Target, a bacterial CRM domain-containing protein: MPLTPKQKQTLKAQAHALHPIVLIGNNGFTDNVKKEIETGLEAHELIKIRMQQTDRESRKETFKMICDTVHAEAIQLVGKVGILYRESARKNKVKK
Starting binder, a nanobody: EVQLVESGGGLVQAGGSLRLSCVASGITVSDHTMAWYRQPPGNERDWVATIIDGSTYYADSVKGRFTVSRDNAKNTLYLQMNSLEPEDTATYYCWDGNNAIWGQGTLVTVSS

Predicted complex (target, then binder):
């Protein structure tokens, strides 16, 4: 279900204090990176990643592909830091 | 210089099939993360499929109907599209995720 603009703004505010949990190196979006991102989304729903690519357009396109491939909402991309969100069935069921 | 050239688009009846090709030069397709996107008329570009190290991932709207694959000898990425629906009408683009480069696109029109 797509997020409304208001929902995205709330998530941006929540993400302010987060630290990147996945680093995207010079090899780009590899299968190992995808698995790390999947694990992070299932555990936390809202995660921050850092991309080492120096070219701005390359980072923008890579971030889009990552979000599309893992079925996550692209919340924000600022500089080398991307914020993405995906609801987690595991987190929704646990600790309520 | 990296070039991606799509072909295989055309007019097809609903329920039909098409196979799209993306011939690459300047890269080795099997060494890169590659994707297919599509842009329906008057709409934003939508993700279709990604291939990473031989693993394939699909948008829910095409899962089970579309298959992405590669032929390393021809340095070519394929998209096999079956059970086509009018909603699949779009310009289809091949994308090299390592270099962030798009092809020029090939138009697929599915008529009812």

CRM domains are best known for binding RNA. The site here combines a loop around target G28, F29 and T30, the start of a helix at D31 and K34, and a second helix running from E57 to T69. It offers greasy surface at F29 and M65, acids at E57, E61 and D68, and a positive charge at K34.

In the starting binder, numbered sequentially, T33 in CDR1 hydrogen-bonds to the backbone of target F29 and rests on M65. In CDR2, T50 hydrogen-bonds to T69, I52 covers F29, D31 and K34, and Y57 lies against K34 and T69. In CDR3, W95 meets E61 and M65, while A100 touches S58. From the framework, Y37 hydrogen-bonds to D68, and W47 contacts D68, T69 and H71.

Every structure and outcome below is a model's computed opinion of the interface, not a laboratory measurement. The template is the best design so far, and each variant is compared with it.

What happens with T33L/Y57N/A100Y? The substitutions replace T33, which bonds to F29 and touches M65; Y57, which covers K34 and T69; and A100, a small neighbor of S58.

Result: a large predicted loss, so the template stays. The model no longer places this variant reliably, which leaves no new contacts to read. Losing the aromatic ring of Y57 may contribute, but three changes came together and none can be blamed alone.

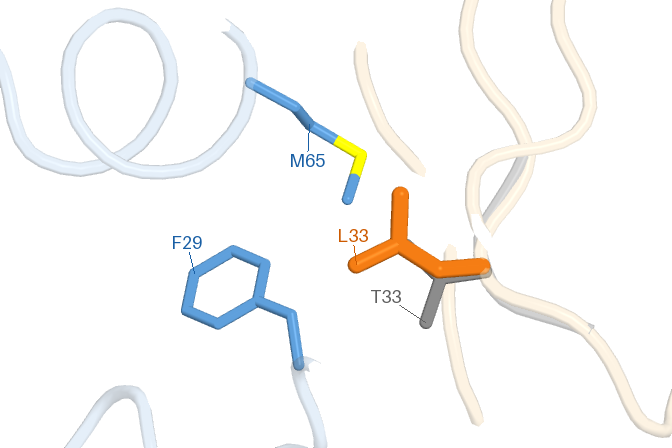
T33L in orange over the old T33 in gray, laid onto the earlier design's pose, with target F29 and M65 in blue. In every panel, a dashed line is a polar contact in that particular model; some don't hold up in repeat predictions, and the text doesn't count them.

How much does the Y57 side chain matter by itself? Y57G removes it entirely, and with it the surface that lies on target K34 and T69.

Result: computed binding goes down sharply, and the template is kept. No dependable pose remains. Glycine has no side chain to cover K34 and T69, which probably explains much of the fall.

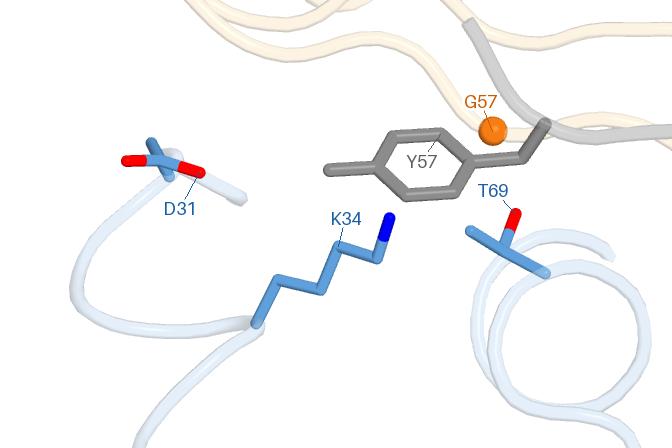
Y57G, with target D31, K34 and T69.

Could greasier side chains help at two positions? T33I/Y58L replaces the threonine that bonds to F29 and rests on M65, along with a CDR2 tyrosine that only grazes target H71.

Result: another large predicted loss; the template does not change. The variant's contacts cannot be read with confidence. Isoleucine cannot make the side-chain hydrogen bond of T33, a plausible cost, though Y58L may share the blame.

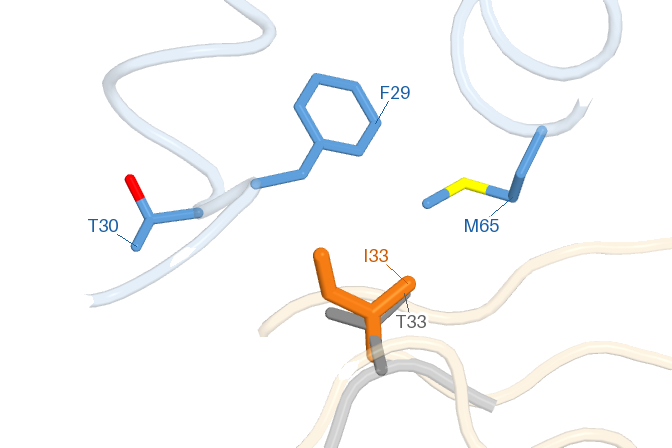
T33I, with target F29, T30 and M65.

What if CDR2 becomes bulkier and less polar? T50I/I52F/D53Y alters T50, bonded to T69; I52, seated on F29, D31 and K34; and D53, which makes only slight contact with target D31.

Result: predicted binding falls a long way, and the template holds. The model finds no trustworthy arrangement. Isoleucine gives up the hydroxyl that T50 uses at T69, one likely factor among three untested separately.

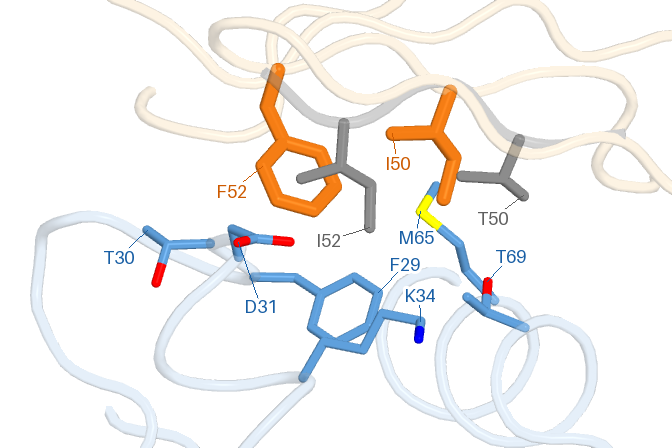
T50I and I52F, with target F29, T30, D31, K34, M65 and T69.

Is the hydroxyl at position 50 enough? T50S keeps it but trims away threonine's methyl group, at the spot where T50 both bonds to and touches target T69.

Result: a large predicted loss again, with no change of template. The pose is lost, so the cause is not visible directly. Since serine still carries a hydroxyl, the missing methyl group probably matters.

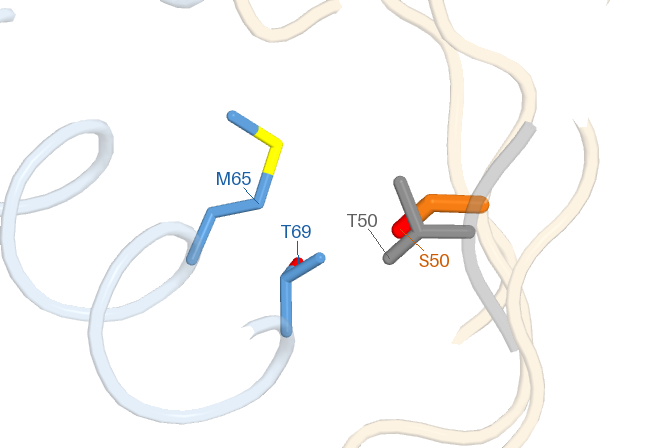
T50S, with target M65 and T69.

Does a CDR2 residue facing away from the target matter? S55T adds a methyl group where S55 has no lasting contact with the target.

Result: computed binding is about level, so the template remains. T55 makes no lasting contact either, which fits the flat outcome.

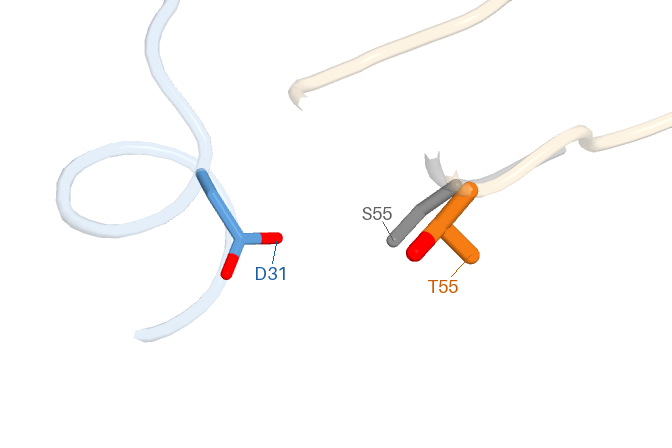
S55T, with target D31, the nearest residue drawn.

Can a large aromatic ring in CDR3 find something to hold? S55T/G97F pairs the same CDR2 substitution with a phenylalanine in place of G97, which lightly brushes target T62 and M65.

Result: no real predicted change, and the template carries on. Yet F97 now covers G28, F29, T62, M65 and I66, and binder D53 gains a hydrogen bond to the backbone of target D31. The contacts do not explain why this brings no advantage; extra contact alone is evidently no guarantee.

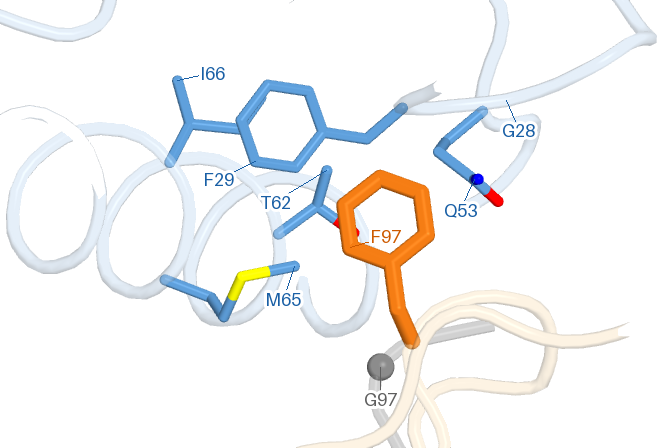
G97F, with target G28, F29, Q53, T62, M65 and I66.

What if the aromatic ring sits at position 33 instead? T33F/S55G/A100N exchanges the threonine bonded to F29 and resting on M65, the CDR2 serine without lasting contacts, and the small alanine beside S58.

Result: a predicted gain, and this variant becomes the template. F33 gives up the old hydrogen bond but spreads over G28, F29, T62 and M65. N100 reaches E61 as well as S58, while G55 still touches nothing steadily. The broad aromatic surface of F33 suits this greasy patch and may drive the gain, although the three substitutions were not separated.

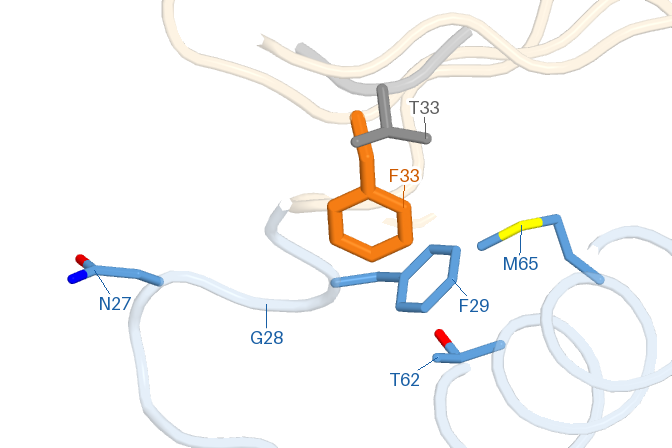
T33F, with target N27, G28, F29, T62 and M65.

Would a larger ring and a positive charge improve CDR2? I52F/G54R replaces the isoleucine on F29, D31 and K34, and a glycine that skims the acidic target residue D31.

Result: computed binding drops heavily; the template is retained. No reliable pose survives. Arginine could in principle attract D31, but it would also sit near the positive K34, so charge gives no clear verdict on this pair.

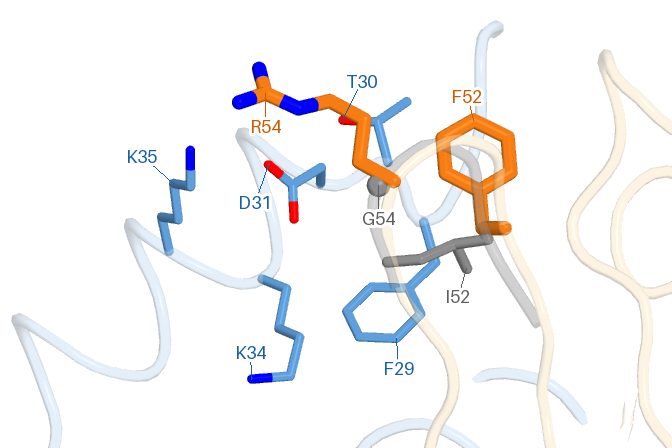
I52F and G54R laid onto the earlier design's pose, with target F29, T30, D31, K34 and K35.

Will any ring do at position 33? F33H swaps phenylalanine, now lying over G28, F29, T62 and M65, for the smaller, more polar histidine.

Result: a large predicted loss, leaving the template in place. The new contacts cannot be trusted. Histidine's polarity probably suits the greasy surface of F29 and M65 less well.

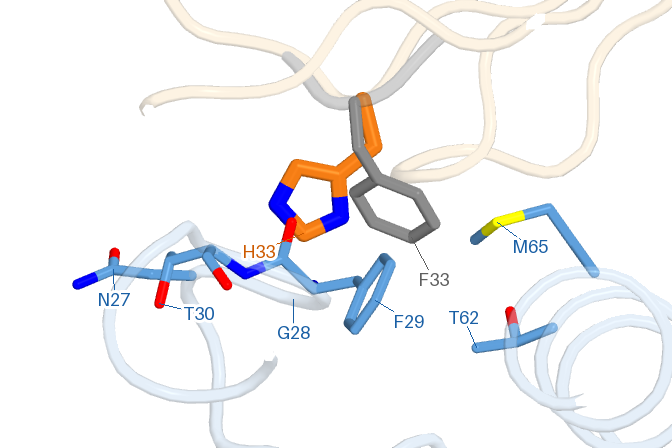
F33H laid onto the earlier design's pose, with target N27, G28, F29, T30, T62 and M65.

What does a small polar residue do there, with two CDR2 changes alongside? F33S/D53Q/G54I removes the ring from G28, F29, T62 and M65, and replaces D53 and G54, both only lightly touching target D31.

Result: the model predicts much weaker binding, and the template stands. It offers no dependable pose. Serine lacks the greasy surface of F33, a likely contributor, but the CDR2 substitutions could also do harm.

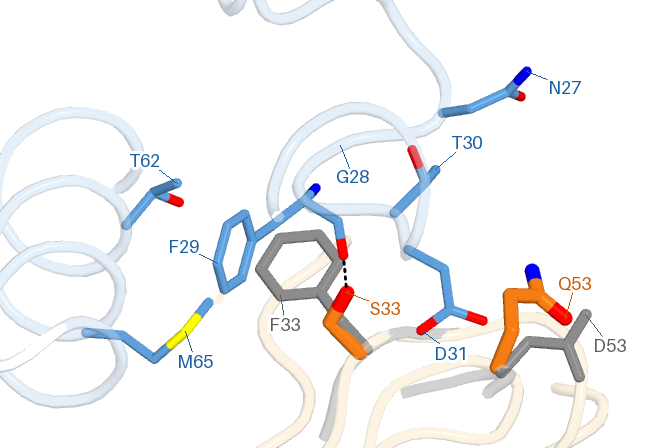
F33S and D53Q, with target N27, G28, F29, T30, D31, T62 and M65.

Can valine replace the ring if CDR3 changes too? F33V/N100T shrinks the side chain over G28, F29, T62 and M65, and exchanges the asparagine touching S58 and E61 for threonine.

Result: a predicted loss, plain but not among the largest, so the template persists. V33 reaches only F29 and T30. T100 hydrogen-bonds to S58, Y37 to D68, and Y57 to K34. These polar gains apparently do not repay the greasy surface lost with the ring.

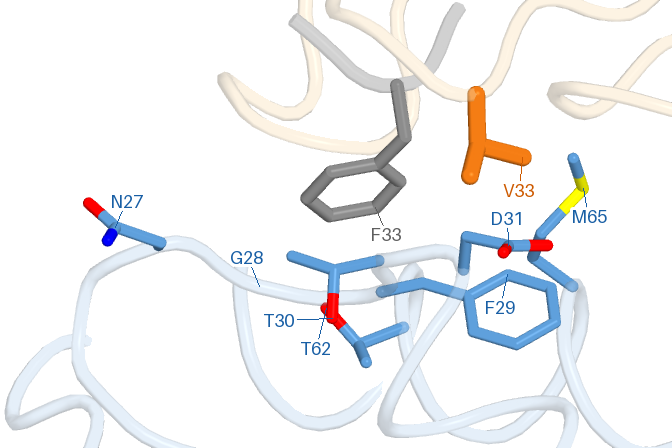
F33V, with target N27, G28, F29, T30, D31, T62 and M65.

And valine at 33 without the CDR3 change? F33V alone keeps N100 and its contacts with S58 and E61, while the ring again disappears from G28, F29, T62 and M65.

Result: computed binding goes down by a large margin, and the template is unchanged. The pose is no longer reliable. Valine is probably too small here. Comparison with the previous variant suggests that N100T softens the damage when V33 is present, which does not show that it would help beside F33.

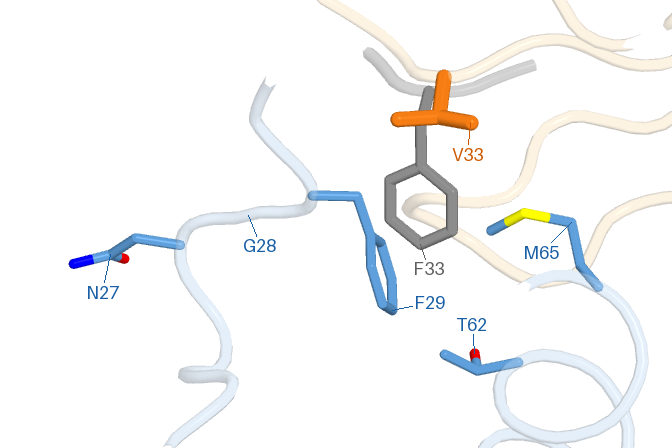
F33V on its own, with target N27, G28, F29, T62 and M65.

Can position 50 do without a side chain? T50G removes the threonine that, in the current template, touches M65 and T69 and hydrogen-bonds to T69.

Result: a steep predicted loss; the template survives. No confident placement remains. Glycine offers neither the hydroxyl nor the methyl group, consistent with a need for both.

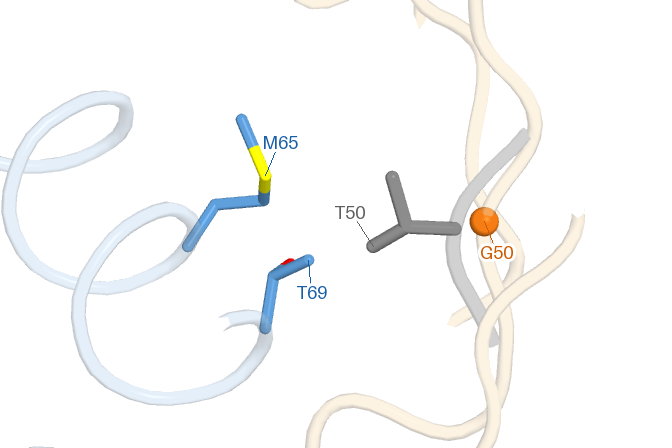
T50G laid onto the earlier design's pose, with target M65 and T69.

Could a positive charge in CDR3 exploit the acidic helix? G54Q/Y57N/N100R puts arginine where N100 touches S58 and E61, replaces the Y57 ring on K34 and T69, and enlarges G54, which just meets D31.

Result: predicted binding collapses, and the template is kept. The contacts cannot be read. Arginine's charge should suit E61, but loss of the Y57 ring may outweigh any benefit; N100R itself remains unjudged.

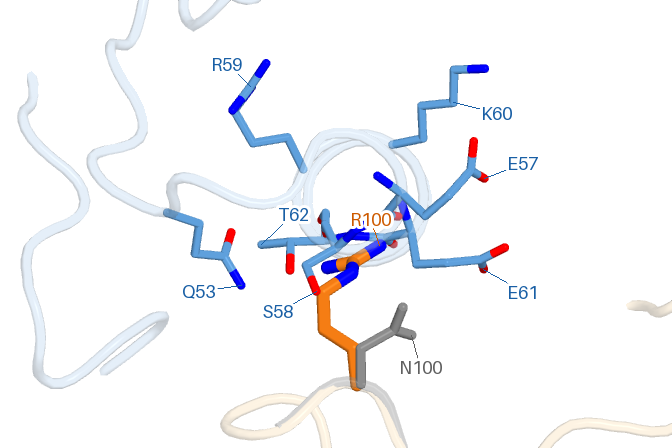
N100R laid onto the earlier design's pose, with target Q53, E57, S58, R59, K60, E61 and T62.

Can a residue away from the interface make a difference? V29I adds a little greasy bulk in CDR1, where V29 has no lasting contact with the target.

Result: a predicted gain, and the variant becomes the template. I29 still has no lasting contact, and N100 even loses its touch on E61. The contacts do not account for the improvement; an indirect effect on CDR1 is possible but unproven.

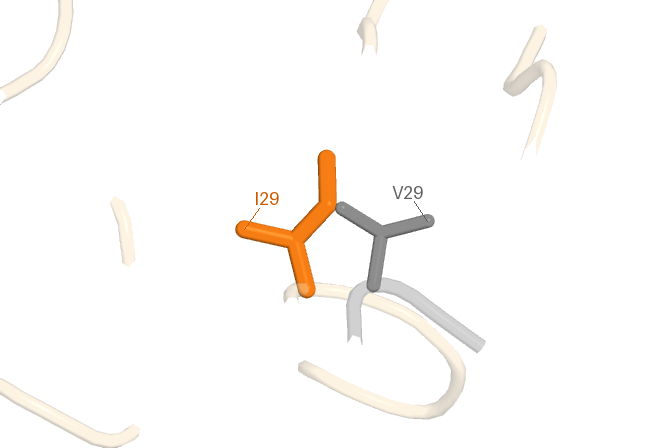
V29I, with no target residue close enough to be drawn.

What about trimming CDR2 while removing a charge from CDR1? D31S/I52V changes binder D31, which has no steady target contact, and I52, which sits on target F29, D31 and K34.

Result: computed binding goes up, and this variant is the new template. V52 touches F29, T30 and D31 but no longer K34, while S31 remains without steady contact. The slimmer valine evidently still suits F29, but the contacts do not show which substitution brings the gain.

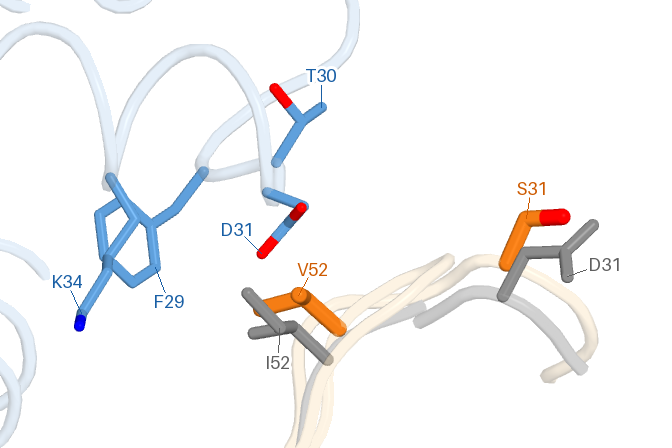
D31S and I52V, with target F29, T30, D31 and K34.

That template is the best design overall, predicted to be far better than the start, with a moderately confident interface: EVQLVESGGGLVQAGGSLRLSCVASGITISSHFMAWYRQPPGNERDWVATIVDGGTYYADSVKGRFTVSRDNAKNTLYLQMNSLEPEDTATYYCWDGNNNIWGQGTLVTVSS

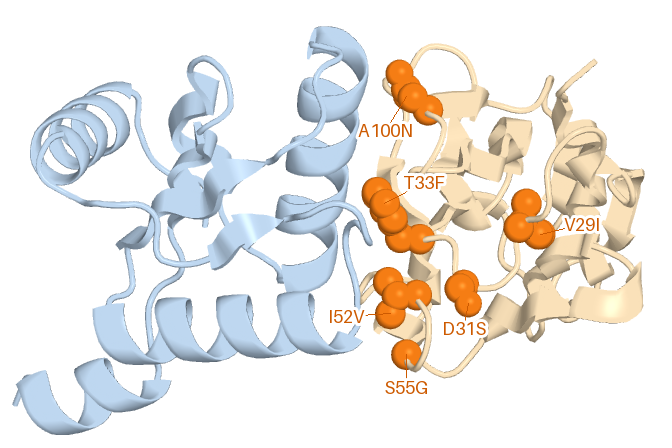
The whole final complex, target pale blue and binder pale orange, with the side chains that differ from the start as orange spheres.

What, then, do the predictions favor against this target? At position 33, they favor a large, nonpolar aromatic side chain over G28, F29, T62 and M65. Phenylalanine arrived with other changes, but replacing it with histidine or valine alone is costly. Position 50 wants threonine: serine and glycine each fail alone, so both its hydroxyl and its methyl group seem useful beside M65 and T69. Position 57 wants its tyrosine ring against K34 and T69; glycine alone fails there, and both variants carrying asparagine also lose.

At position 52, a compact greasy residue is the safer choice. Valine appears in the final design, whereas phenylalanine appears only in losing combinations. Position 100 accepts asparagine beside S58 and E61, but tyrosine and arginine were never tested alone. W95 and W47, never varied, keep supporting contacts with the second helix.

Avoid shrinking or polarizing the side chain at 33, stripping down 50 or 57, and treating added contact as a sure gain, as G97F shows. Be wary of bulk at G54, where every variant tried loses, though always in company. Finally, leave room for substitutions outside the contact surface: V29I is predicted to help for reasons the interface does not reveal.